# A nanobody against L-threonylcarbamoyladenylate synthase

A protein surface that mixes charged and nonpolar groups poses a chemical problem: a binder must cover the greasy parts without stranding charges away from water. The site studied here, on L-threonylcarbamoyladenylate synthase from an unclassified Hydrogenobaculum, was such a surface, with lysines, arginines and glutamates among hydrophobic loop and strand residues. All structures and outcomes were computed rather than measured, with each change judged by how a prediction model rated the interface.

Target sequence: MAFDVKKINEEGVIDSAIYILNKNMPICSPTDTIYGVLAIDNEEAQELLYKIRRPSKKPFLRLLPDIDFLEMYGFKPNDKVFELSKLEGVSIIIKAQDKSLGFRIPQKGFIKELLDKLKKPLLAPSCNKEGEPPAKSIEEAISYFKDEIPLYIDGGFIESPPSTIVEIEQNTIKIVREGMSIDKVKELINKL

Starting nanobody: EVQLVESGGGLVQAGESLRLSCAASGSDLQIYDVGWYRQPPGKQREGVAAINRDFLTDYAESVKGRFAISKANAKNTVYLQMNSLRPEDTAVYYCKVFKGGKDYWGQGTQVTVSS

Here is the predicted structure of the unmutated complex.
Amino acid sequence: MAFDVKKINEEGVIDSAIYILNKNMPICSPTDTIYGVLAIDNEEAQELLYKIRRPSKKPFLRLLPDIDFLEMYGFKPNDKVFELSKLEGVSIIIKAQDKSLGFRIPQKGFIKELLDKLKKPLLAPSCNKEGEPPAKSIEEAISYFKDEIPLYIDGGFIESPPSTIVEIEQNTIKIVREGMSIDKVKELINKL
Amino acid sequence: EVQLVESGGGLVQAGESLRLSCAASGSDLQIYDVGWYRQPPGKQREGVAAINRDFLTDYAESVKGRFAISKANAKNTVYLQMNSLRPEDTAVYYCKVFKGGKDYWGQGTQVTVSS
């Protein structure tokens, strides 16, 4: 299987990404944090992503186009979830009745434009083989996956603070990882 | 080289709680997935709980709602909070990191739950 490499600002790159994603194939792409292996959240695409990225089948983070997509997973957003989801680089783990969902809603950049046009949730693990460190460049991503991924979107060298992760169960909010927007997260939580 | 040291095991009565710790050196637990496994007497080692880079967790069905995995990145340490312990939770508990295509295991810590 061959693969393509396209620059992040290349004309038509979003349309190319959407074409591949809609064929239930993964892409490697910059996100709002680091490079990710992105796939549409359906059974066929998920099984392929498990095979190439996470054979242990541990759960994936999702990138959502907007908060309304939570209802696909059986969760209703409350005001706390809504406000936290609007902060840059904040991931939310929402828990109910022994099920959970980890997600983020990108607020800017290529990934936001992609999601706005795709209008589907994306599975978004970091771009590496399981047990290896995340790729920081497209060259590293290609060295991991070669032609297992049909499209690589080159955003140059990417190194970012990690997202802040907030767990929410009913009305309980817990910061489990401090990262991007942590001061705003703390300020918002203190108002609640 | 990756080294993992478990602690916090002991003898407790059914219904009590224990908290296990797994301190790592030679590996950054912020990057790699970490799991707790256990080996009951006379049985094969089995998965108990895992936490990945995104703090997403996975649990064996037998411990859901009773056990909670967490990590403290500043201490490079992973924890297993074990509540409502049962005699069948008796086992040697191990933490594991998968790095560079290889599993790294601690020496284990014994948990014994008496009825």

Residues are numbered sequentially along each chain, not by an antibody scheme. Every change was made in the binder, and each mutant was built on and compared with the running best, initially the starting nanobody.

## Asp54→Ser

Asp54→Ser in CDR2 was predicted to weaken binding greatly. The aspartate had only grazed target Leu61, Ile93, Ile165 and Arg177, yet the mutant could not be placed reliably. Such light contacts did not explain the loss, although the carboxylate may have suited the nearby arginine or helped shape the loop.

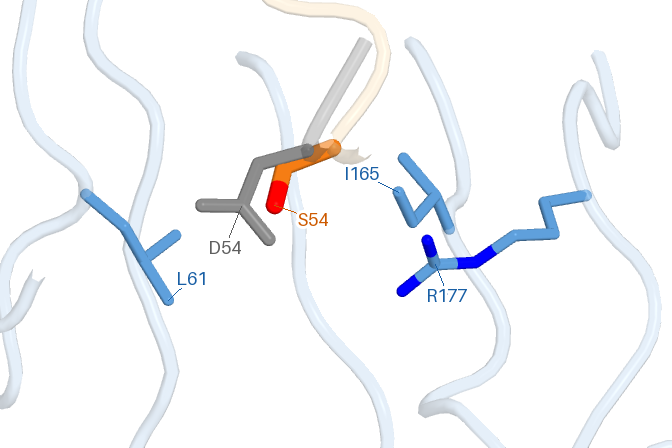
Asp54→Ser laid onto the earlier pose near target Leu61, Ile165 and Arg177, with the old side chain gray, the new one orange and target residues blue. The close-ups each come from a single predicted structure, whose polar contacts are dashed; the description keeps to bonds found in a majority of the models.

## Asp54→Tyr and Leu56→Phe

Together, Asp54→Tyr and Leu56→Phe were predicted to weaken binding sharply, and no dependable pose emerged. Binder Leu56, also in CDR2, had nestled against target Pro59, Phe60, Leu61 and Ile93. The new rings may have crowded this hydrophobic patch, but their effects could not be separated.

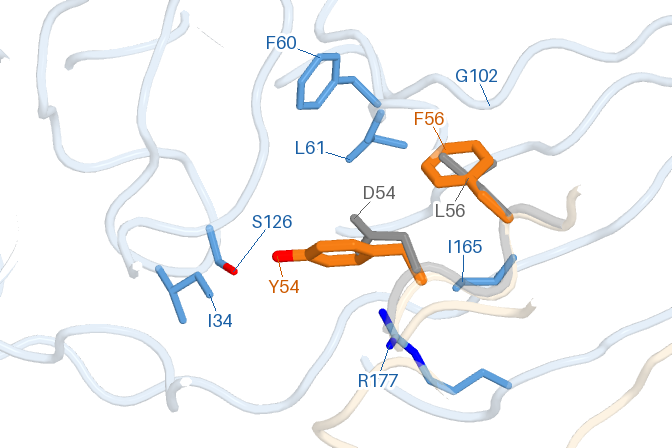
Asp54→Tyr and Leu56→Phe laid onto the earlier pose, near target Phe60, Leu61, Ile165 and Arg177.

## Phe55→Val

Phe55→Val weakened predicted binding. The CDR2 phenylalanine had lain against target Ile165, Val176 and Arg177, whereas valine kept the aliphatic partners and lost the arginine. An aromatic face can pack along an arginine side chain, and valine was probably too short to substitute.

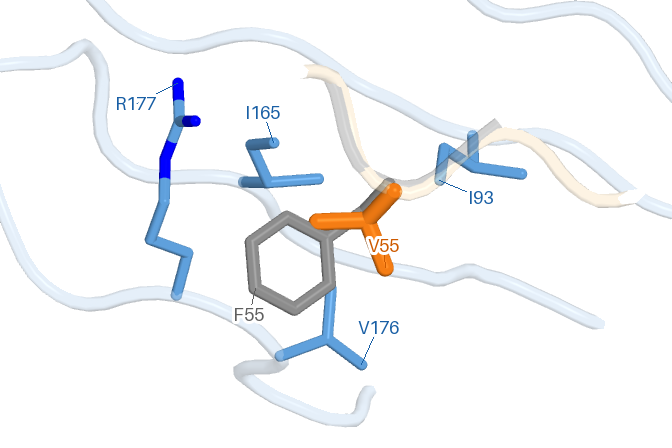
Phe55→Val beside target Ile93, Ile165, Val176 and Arg177.

## Tyr32→Thr, Gly100→Lys and Gly101→Gln

Weaker binding was predicted for Tyr32→Thr in CDR1 with Gly100→Lys and Gly101→Gln in CDR3. Threonine gave up the tyrosine's packing on target Gly131 and Glu132, and binder Leu56 slipped off target Leu61. Lysine kept the backbone hydrogen bond to target Gly131, and glutamine added a hydrogen bond to Glu132, but this polar gain apparently did not offset the losses.

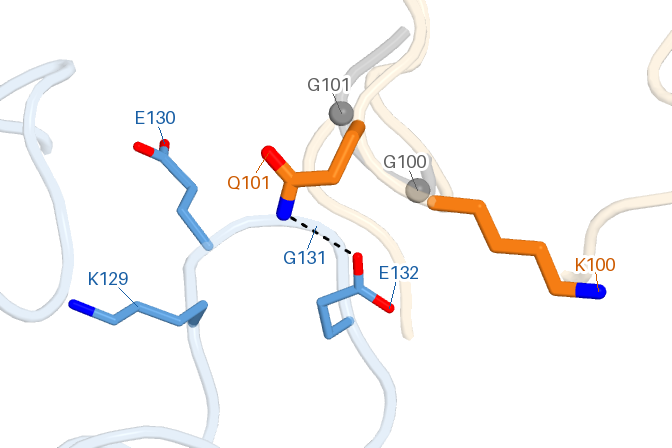
Gly100→Lys and Gly101→Gln beside target Lys129, Glu130, Gly131 and Glu132.

## Asn52→Tyr

Asn52→Tyr was predicted to weaken binding severely. The CDR2 asparagine had hydrogen-bonded to the backbone of target Pro59, and with tyrosine the complex became uncertain. A large ring may not have fitted so close to the target's main chain.

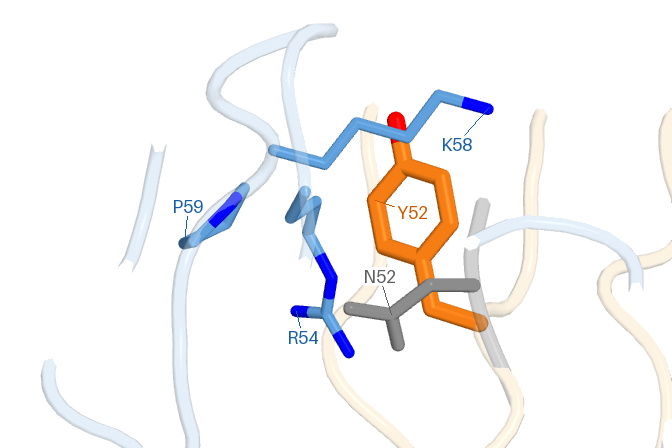
Asn52→Tyr near target Arg54, Lys58 and Pro59.

## Asn52→Ser and Phe55→Tyr

Pairing Asn52→Ser with Phe55→Tyr was predicted to weaken binding. Serine lost the hydrogen bond to target Pro59, while tyrosine preserved the packing on Ile165, Val176 and Arg177. Binder Asp33 gained contact with target Lys58, and binder Leu56 lost target Leu61. Neither change could be singled out as the cause.

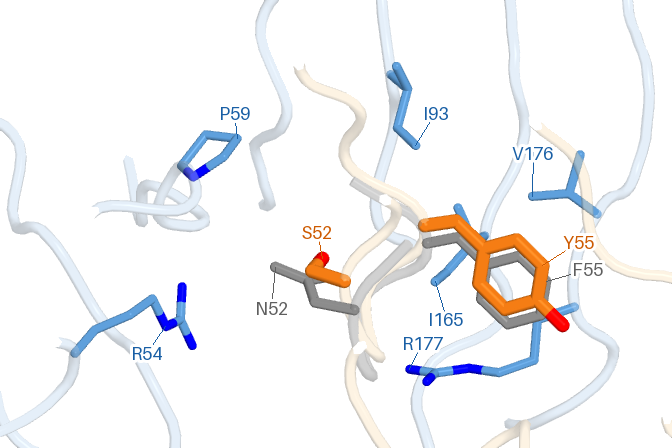
Asn52→Ser and Phe55→Tyr with target Pro59, Ile165, Val176 and Arg177.

## Tyr32→His, Leu56→Tyr and Asp58→Tyr

The combination of Tyr32→His, Leu56→Tyr and Asp58→Tyr greatly weakened predicted binding and left no trustworthy pose. Binder Asp58 in CDR2 had only brushed target Pro59, but the other replaced residues had both supplied packing. A bulky, partly polar tyrosine may have suited the hydrophobic patch less well than leucine.

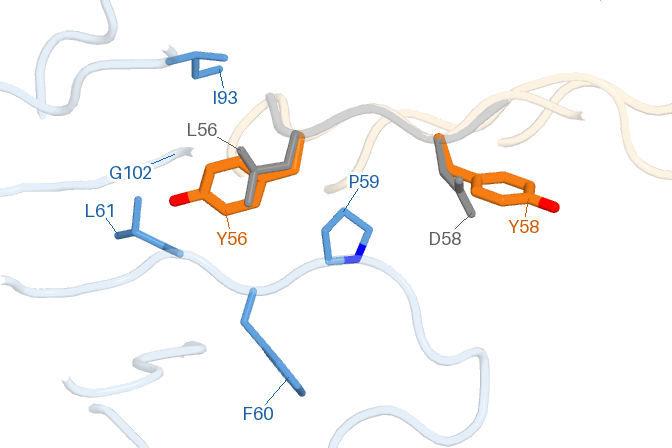
Leu56→Tyr and Asp58→Tyr laid onto the earlier pose, near target Pro59, Phe60, Leu61 and Ile93.

## Tyr32→Ile and Asp58→Tyr

Tyr32→Ile with Asp58→Tyr was predicted to weaken binding heavily, again without a reliable pose. This mutant removed the ring lying on target Gly131 and Glu132 and a negative charge near the target's lysine-rich loop. Asp58→Tyr, shared with the previous mutant, became a suspect, though it was never tested alone.

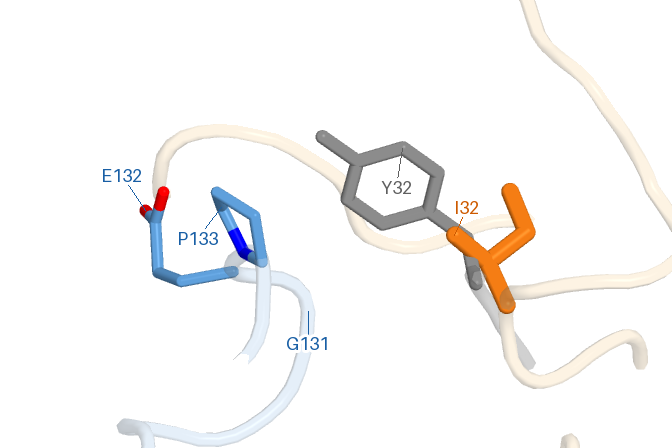
Tyr32→Ile beside target Gly131, Glu132 and Pro133.

## Arg53→Ile, Asp54→Trp and Leu56→Val

Binding was predicted to weaken drastically with Arg53→Ile, Asp54→Trp and Leu56→Val, all in CDR2. Binder Arg53 had made a backbone hydrogen bond to target Arg177, but the mutant's placement was too uncertain to show what survived. Removing charges, adding an indole and shortening the leucine could each have disturbed the fit.

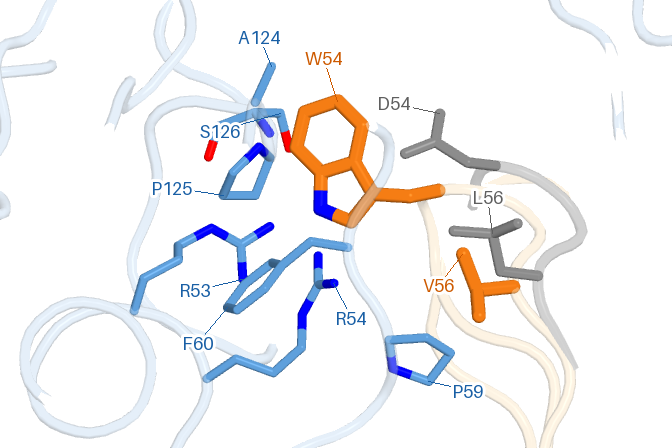
Asp54→Trp and Leu56→Val laid onto the earlier pose, near target Arg53, Arg54, Pro59 and Phe60.

## Asp33→Tyr, Asn52→Asp and Asp54→Tyr

Asp33→Tyr, Asn52→Asp and Asp54→Tyr together were predicted to weaken binding greatly, with no credible pose. Binder Asp33 in CDR1 had sat near the like charge of target Glu130, but any relief from removing it was hidden. Aspartate at binder position 52 could not ordinarily donate a hydrogen bond to target Pro59, and binder Asp54 was again missing.

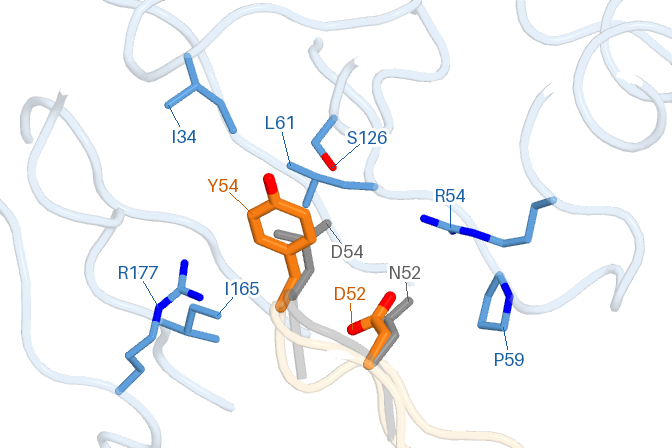
Asn52→Asp and Asp54→Tyr laid onto the earlier pose, near target Arg54, Pro59, Leu61 and Arg177.

## Phe55→Trp and Thr57→Trp

Phe55→Trp with Thr57→Trp weakened predicted binding by a wide margin, leaving the pose unresolved. The phenylalanine had packed on the target's strands, while the threonine had merely skimmed target Pro59. The indoles may have been too much bulk for this stretch of CDR2.

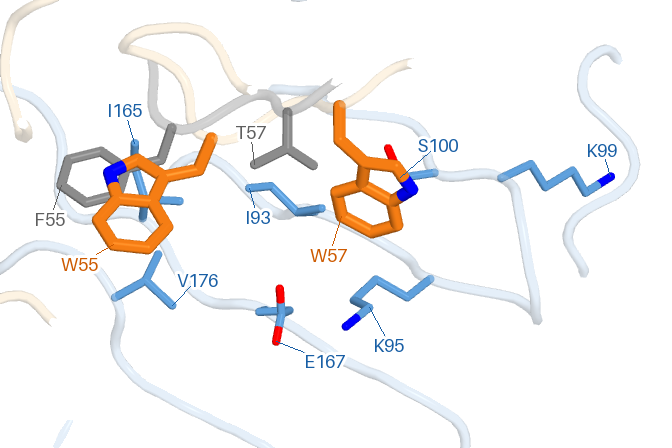
Phe55→Trp and Thr57→Trp near target Ile93, Lys99, Ile165 and Val176.

## Ala50→Gly and Phe98→Tyr

Ala50→Gly in CDR2 with Phe98→Tyr in CDR3 was predicted to strengthen binding, and this mutant became the running best. Glycine largely gave up the alanine's contact with target Lys58, which now packed against binder Asp33. Tyrosine stayed on target Glu130 and Gly131, and binder Arg53 gained a hydrogen bond to target Ser126. Removing the methyl may have made room for the lysine, but the credit belonged to the pair.

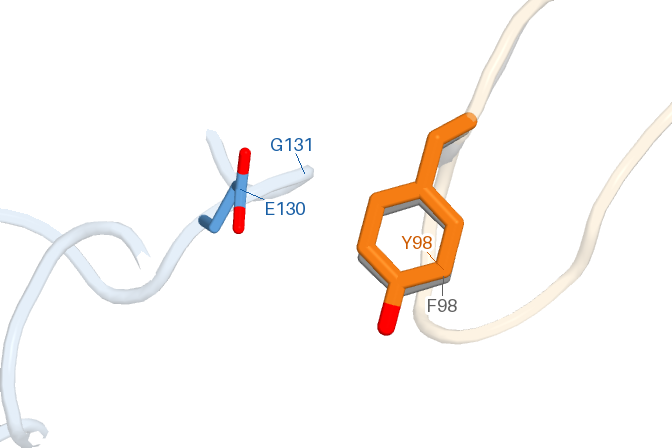
Phe98→Tyr against target Glu130 and Gly131.

## Gly100→Arg

Gly100→Arg was predicted to weaken binding. Arginine retained the backbone hydrogen bond to target Gly131 and added packing and a salt bridge with Glu132, so the contacts did not explain the result. Glycine may have allowed a backbone shape less comfortable for arginine or the lysine tried earlier.

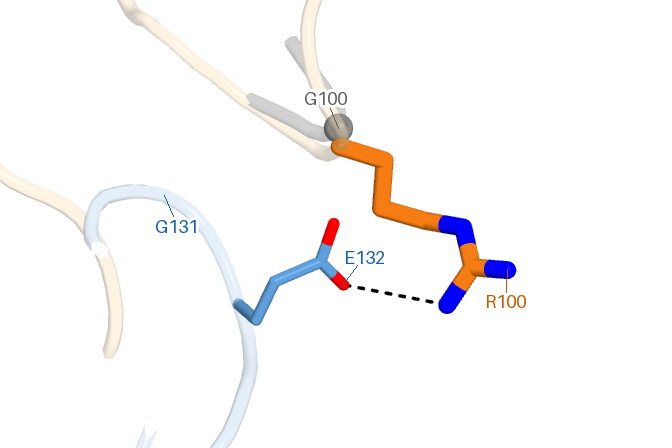
Gly100→Arg beside target Gly131 and Glu132.

## Tyr98→Trp

Tyr98→Trp was predicted to weaken binding substantially. Tyrosine had rested on target Glu130 and Gly131, whereas tryptophan only grazed Gly131. Binder Asp58 lost its salt bridge to target Lys58, although binder Asp54 gained one to target Arg177. The larger ring probably could not settle against the loop and shifted the interface.

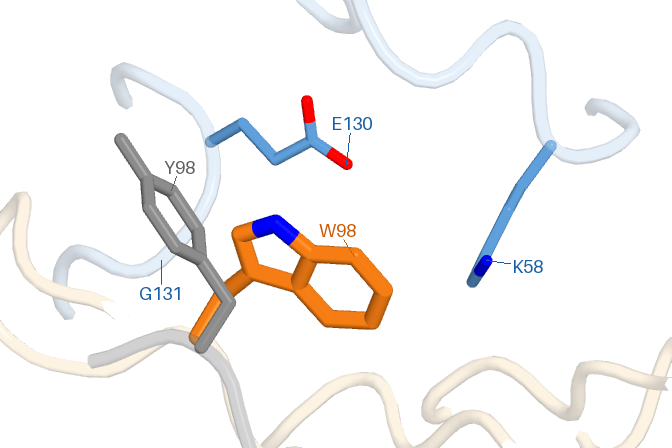
Tyr98→Trp near target Lys58, Glu130 and Gly131.

## Phe55→Met and Asp58→Glu

Predicted binding weakened with Phe55→Met and Asp58→Glu. Glutamate kept the salt bridge to target Lys58 and added packing there. Methionine, like valine before it, held target Ile165 and Val176 but lost Arg177, suggesting again that the ring mattered, though this change was not isolated.

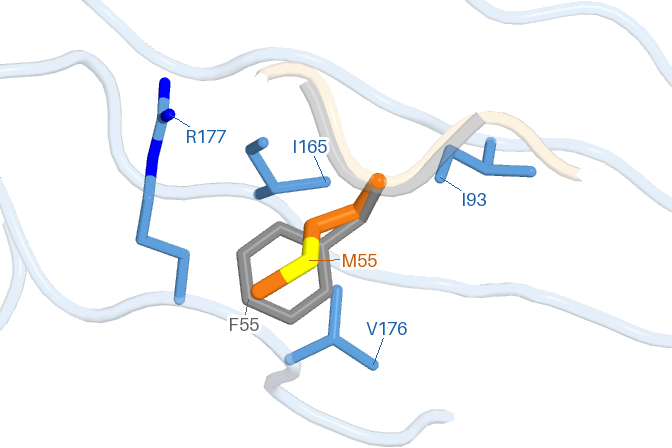
Phe55→Met beside target Ile93, Ile165, Val176 and Arg177.

## Tyr32→Leu

Tyr32→Leu was predicted to strengthen binding greatly and was carried forward in the new running best. Leucine kept target Gly131 and released Glu132, while binder Ile31 moved onto both and binder Asp33 formed a salt bridge with target Arg54. Binder Arg53 lost its hydrogen bonds to target Ser126 and Arg177, and binder Phe55 left target Ile165.

The benefit probably came from CDR1 reseating itself. Smaller size alone was not a sufficient rule, since threonine, histidine and isoleucine here had appeared in weaker mutants, albeit with other changes.

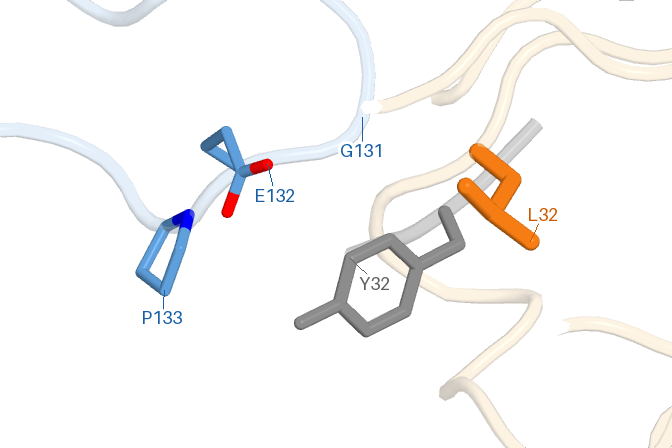
Tyr32→Leu beside target Gly131, Glu132 and Pro133.

## Ile31→Leu, Asn52→Ser and Tyr98→Val

Ile31→Leu, Asn52→Ser and Tyr98→Val were predicted to strengthen binding further, and all passed into the running best. Binder Leu31 kept target Pro133 but released Gly131 and Glu132, binder Ser52 lost the hydrogen bond to target Pro59, and binder Val98 kept target Glu130 but not Pro55. Binder Leu32 and Lys64 also lost their contacts with target Gly131 and Asp98, respectively.

In exchange, binder Leu56 packed on target Leu61, and the backbone of binder Gly100 hydrogen-bonded to target Glu132. Smaller side chains may have let the loops settle better, though no single change earned the credit. Evidently the asparagine's hydrogen bond was dispensable in this setting.

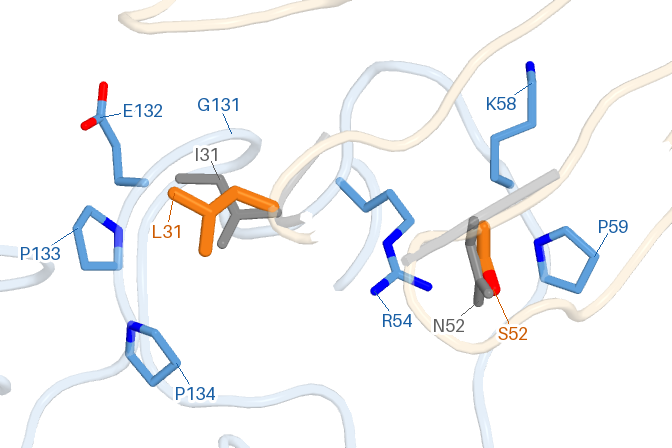
Ile31→Leu and Asn52→Ser near target Lys58, Pro59, Glu132 and Pro133.

## Val34→Ile and Gly50→Tyr

Val34→Ile in CDR1 with Gly50→Tyr was predicted to weaken binding markedly. Isoleucine lost the valine's faint contact with target Lys58, while tyrosine packed on Lys58 and Pro59. Binder Asp33 lost its packing on target Arg54 and Lys58, and binder Leu31 left target Pro133. New contacts from binder Arg53 and Asp58 apparently did not compensate. The ring may have displaced CDR1 by filling the space around the lysine.

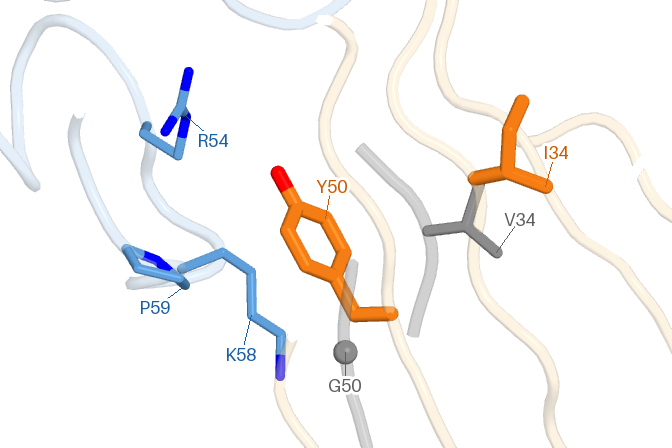
Val34→Ile and Gly50→Tyr near target Arg54, Lys58 and Pro59.

## The final design

The best design overall carried Ile31→Leu, Tyr32→Leu, Ala50→Gly, Asn52→Ser and Phe98→Val. Its interface was modelled with confidence, and its predicted binding was far stronger than that of the starting nanobody.

Final sequence: EVQLVESGGGLVQAGESLRLSCAASGSDLQLLDVGWYRQPPGKQREGVAGISRDFLTDYAESVKGRFAISKANAKNTVYLQMNSLRPEDTAVYYCKVVKGGKDYWGQGTQVTVSS

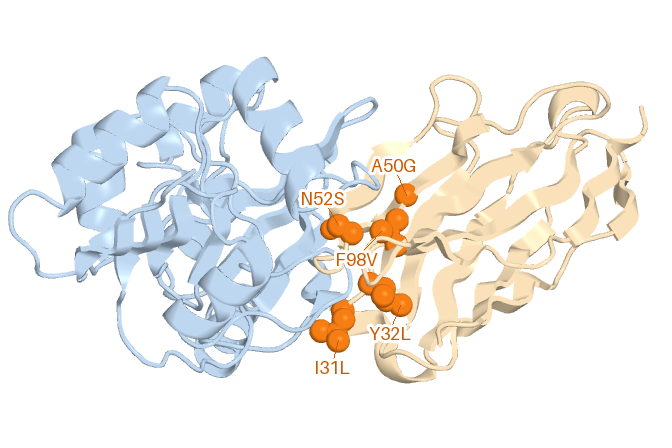
The whole final complex, with the target pale blue, the binder pale orange and side chains that differ from the start as orange spheres.

## What this target wants from a binder

The predictions favored a hydrophobic core in CDR2: binder Leu56 on target Pro59, Phe60, Leu61 and Ile93, and binder Phe55 on target Val176 and Arg177. Beside it, they favored acidic side chains facing the target's basic residues, with binder Asp54 paired with target Arg177 and binder Asp33 with target Arg54. Binder Asp58 packed on target Pro59, and framework Tyr37 hydrogen-bonded to target Lys58.

Around the target loop from Glu130 to Pro133, the favored design used aliphatic residues at binder positions 31, 32 and 98, with Leu32 supported by a change made alone. Binder Lys99 formed a salt bridge with target Glu132, and position 100 did best as glycine. Binder positions 50 and 52 were small, though those choices were only tested in combinations.

The predictions argued against replacing binder Asp54, removing the ring at binder position 55, putting tryptophan at binder position 98, or crowding CDR2 with further aromatics. An added salt bridge or hydrogen bond did not by itself ensure stronger predicted binding, so each new contact had to be weighed against the fit of the whole loop.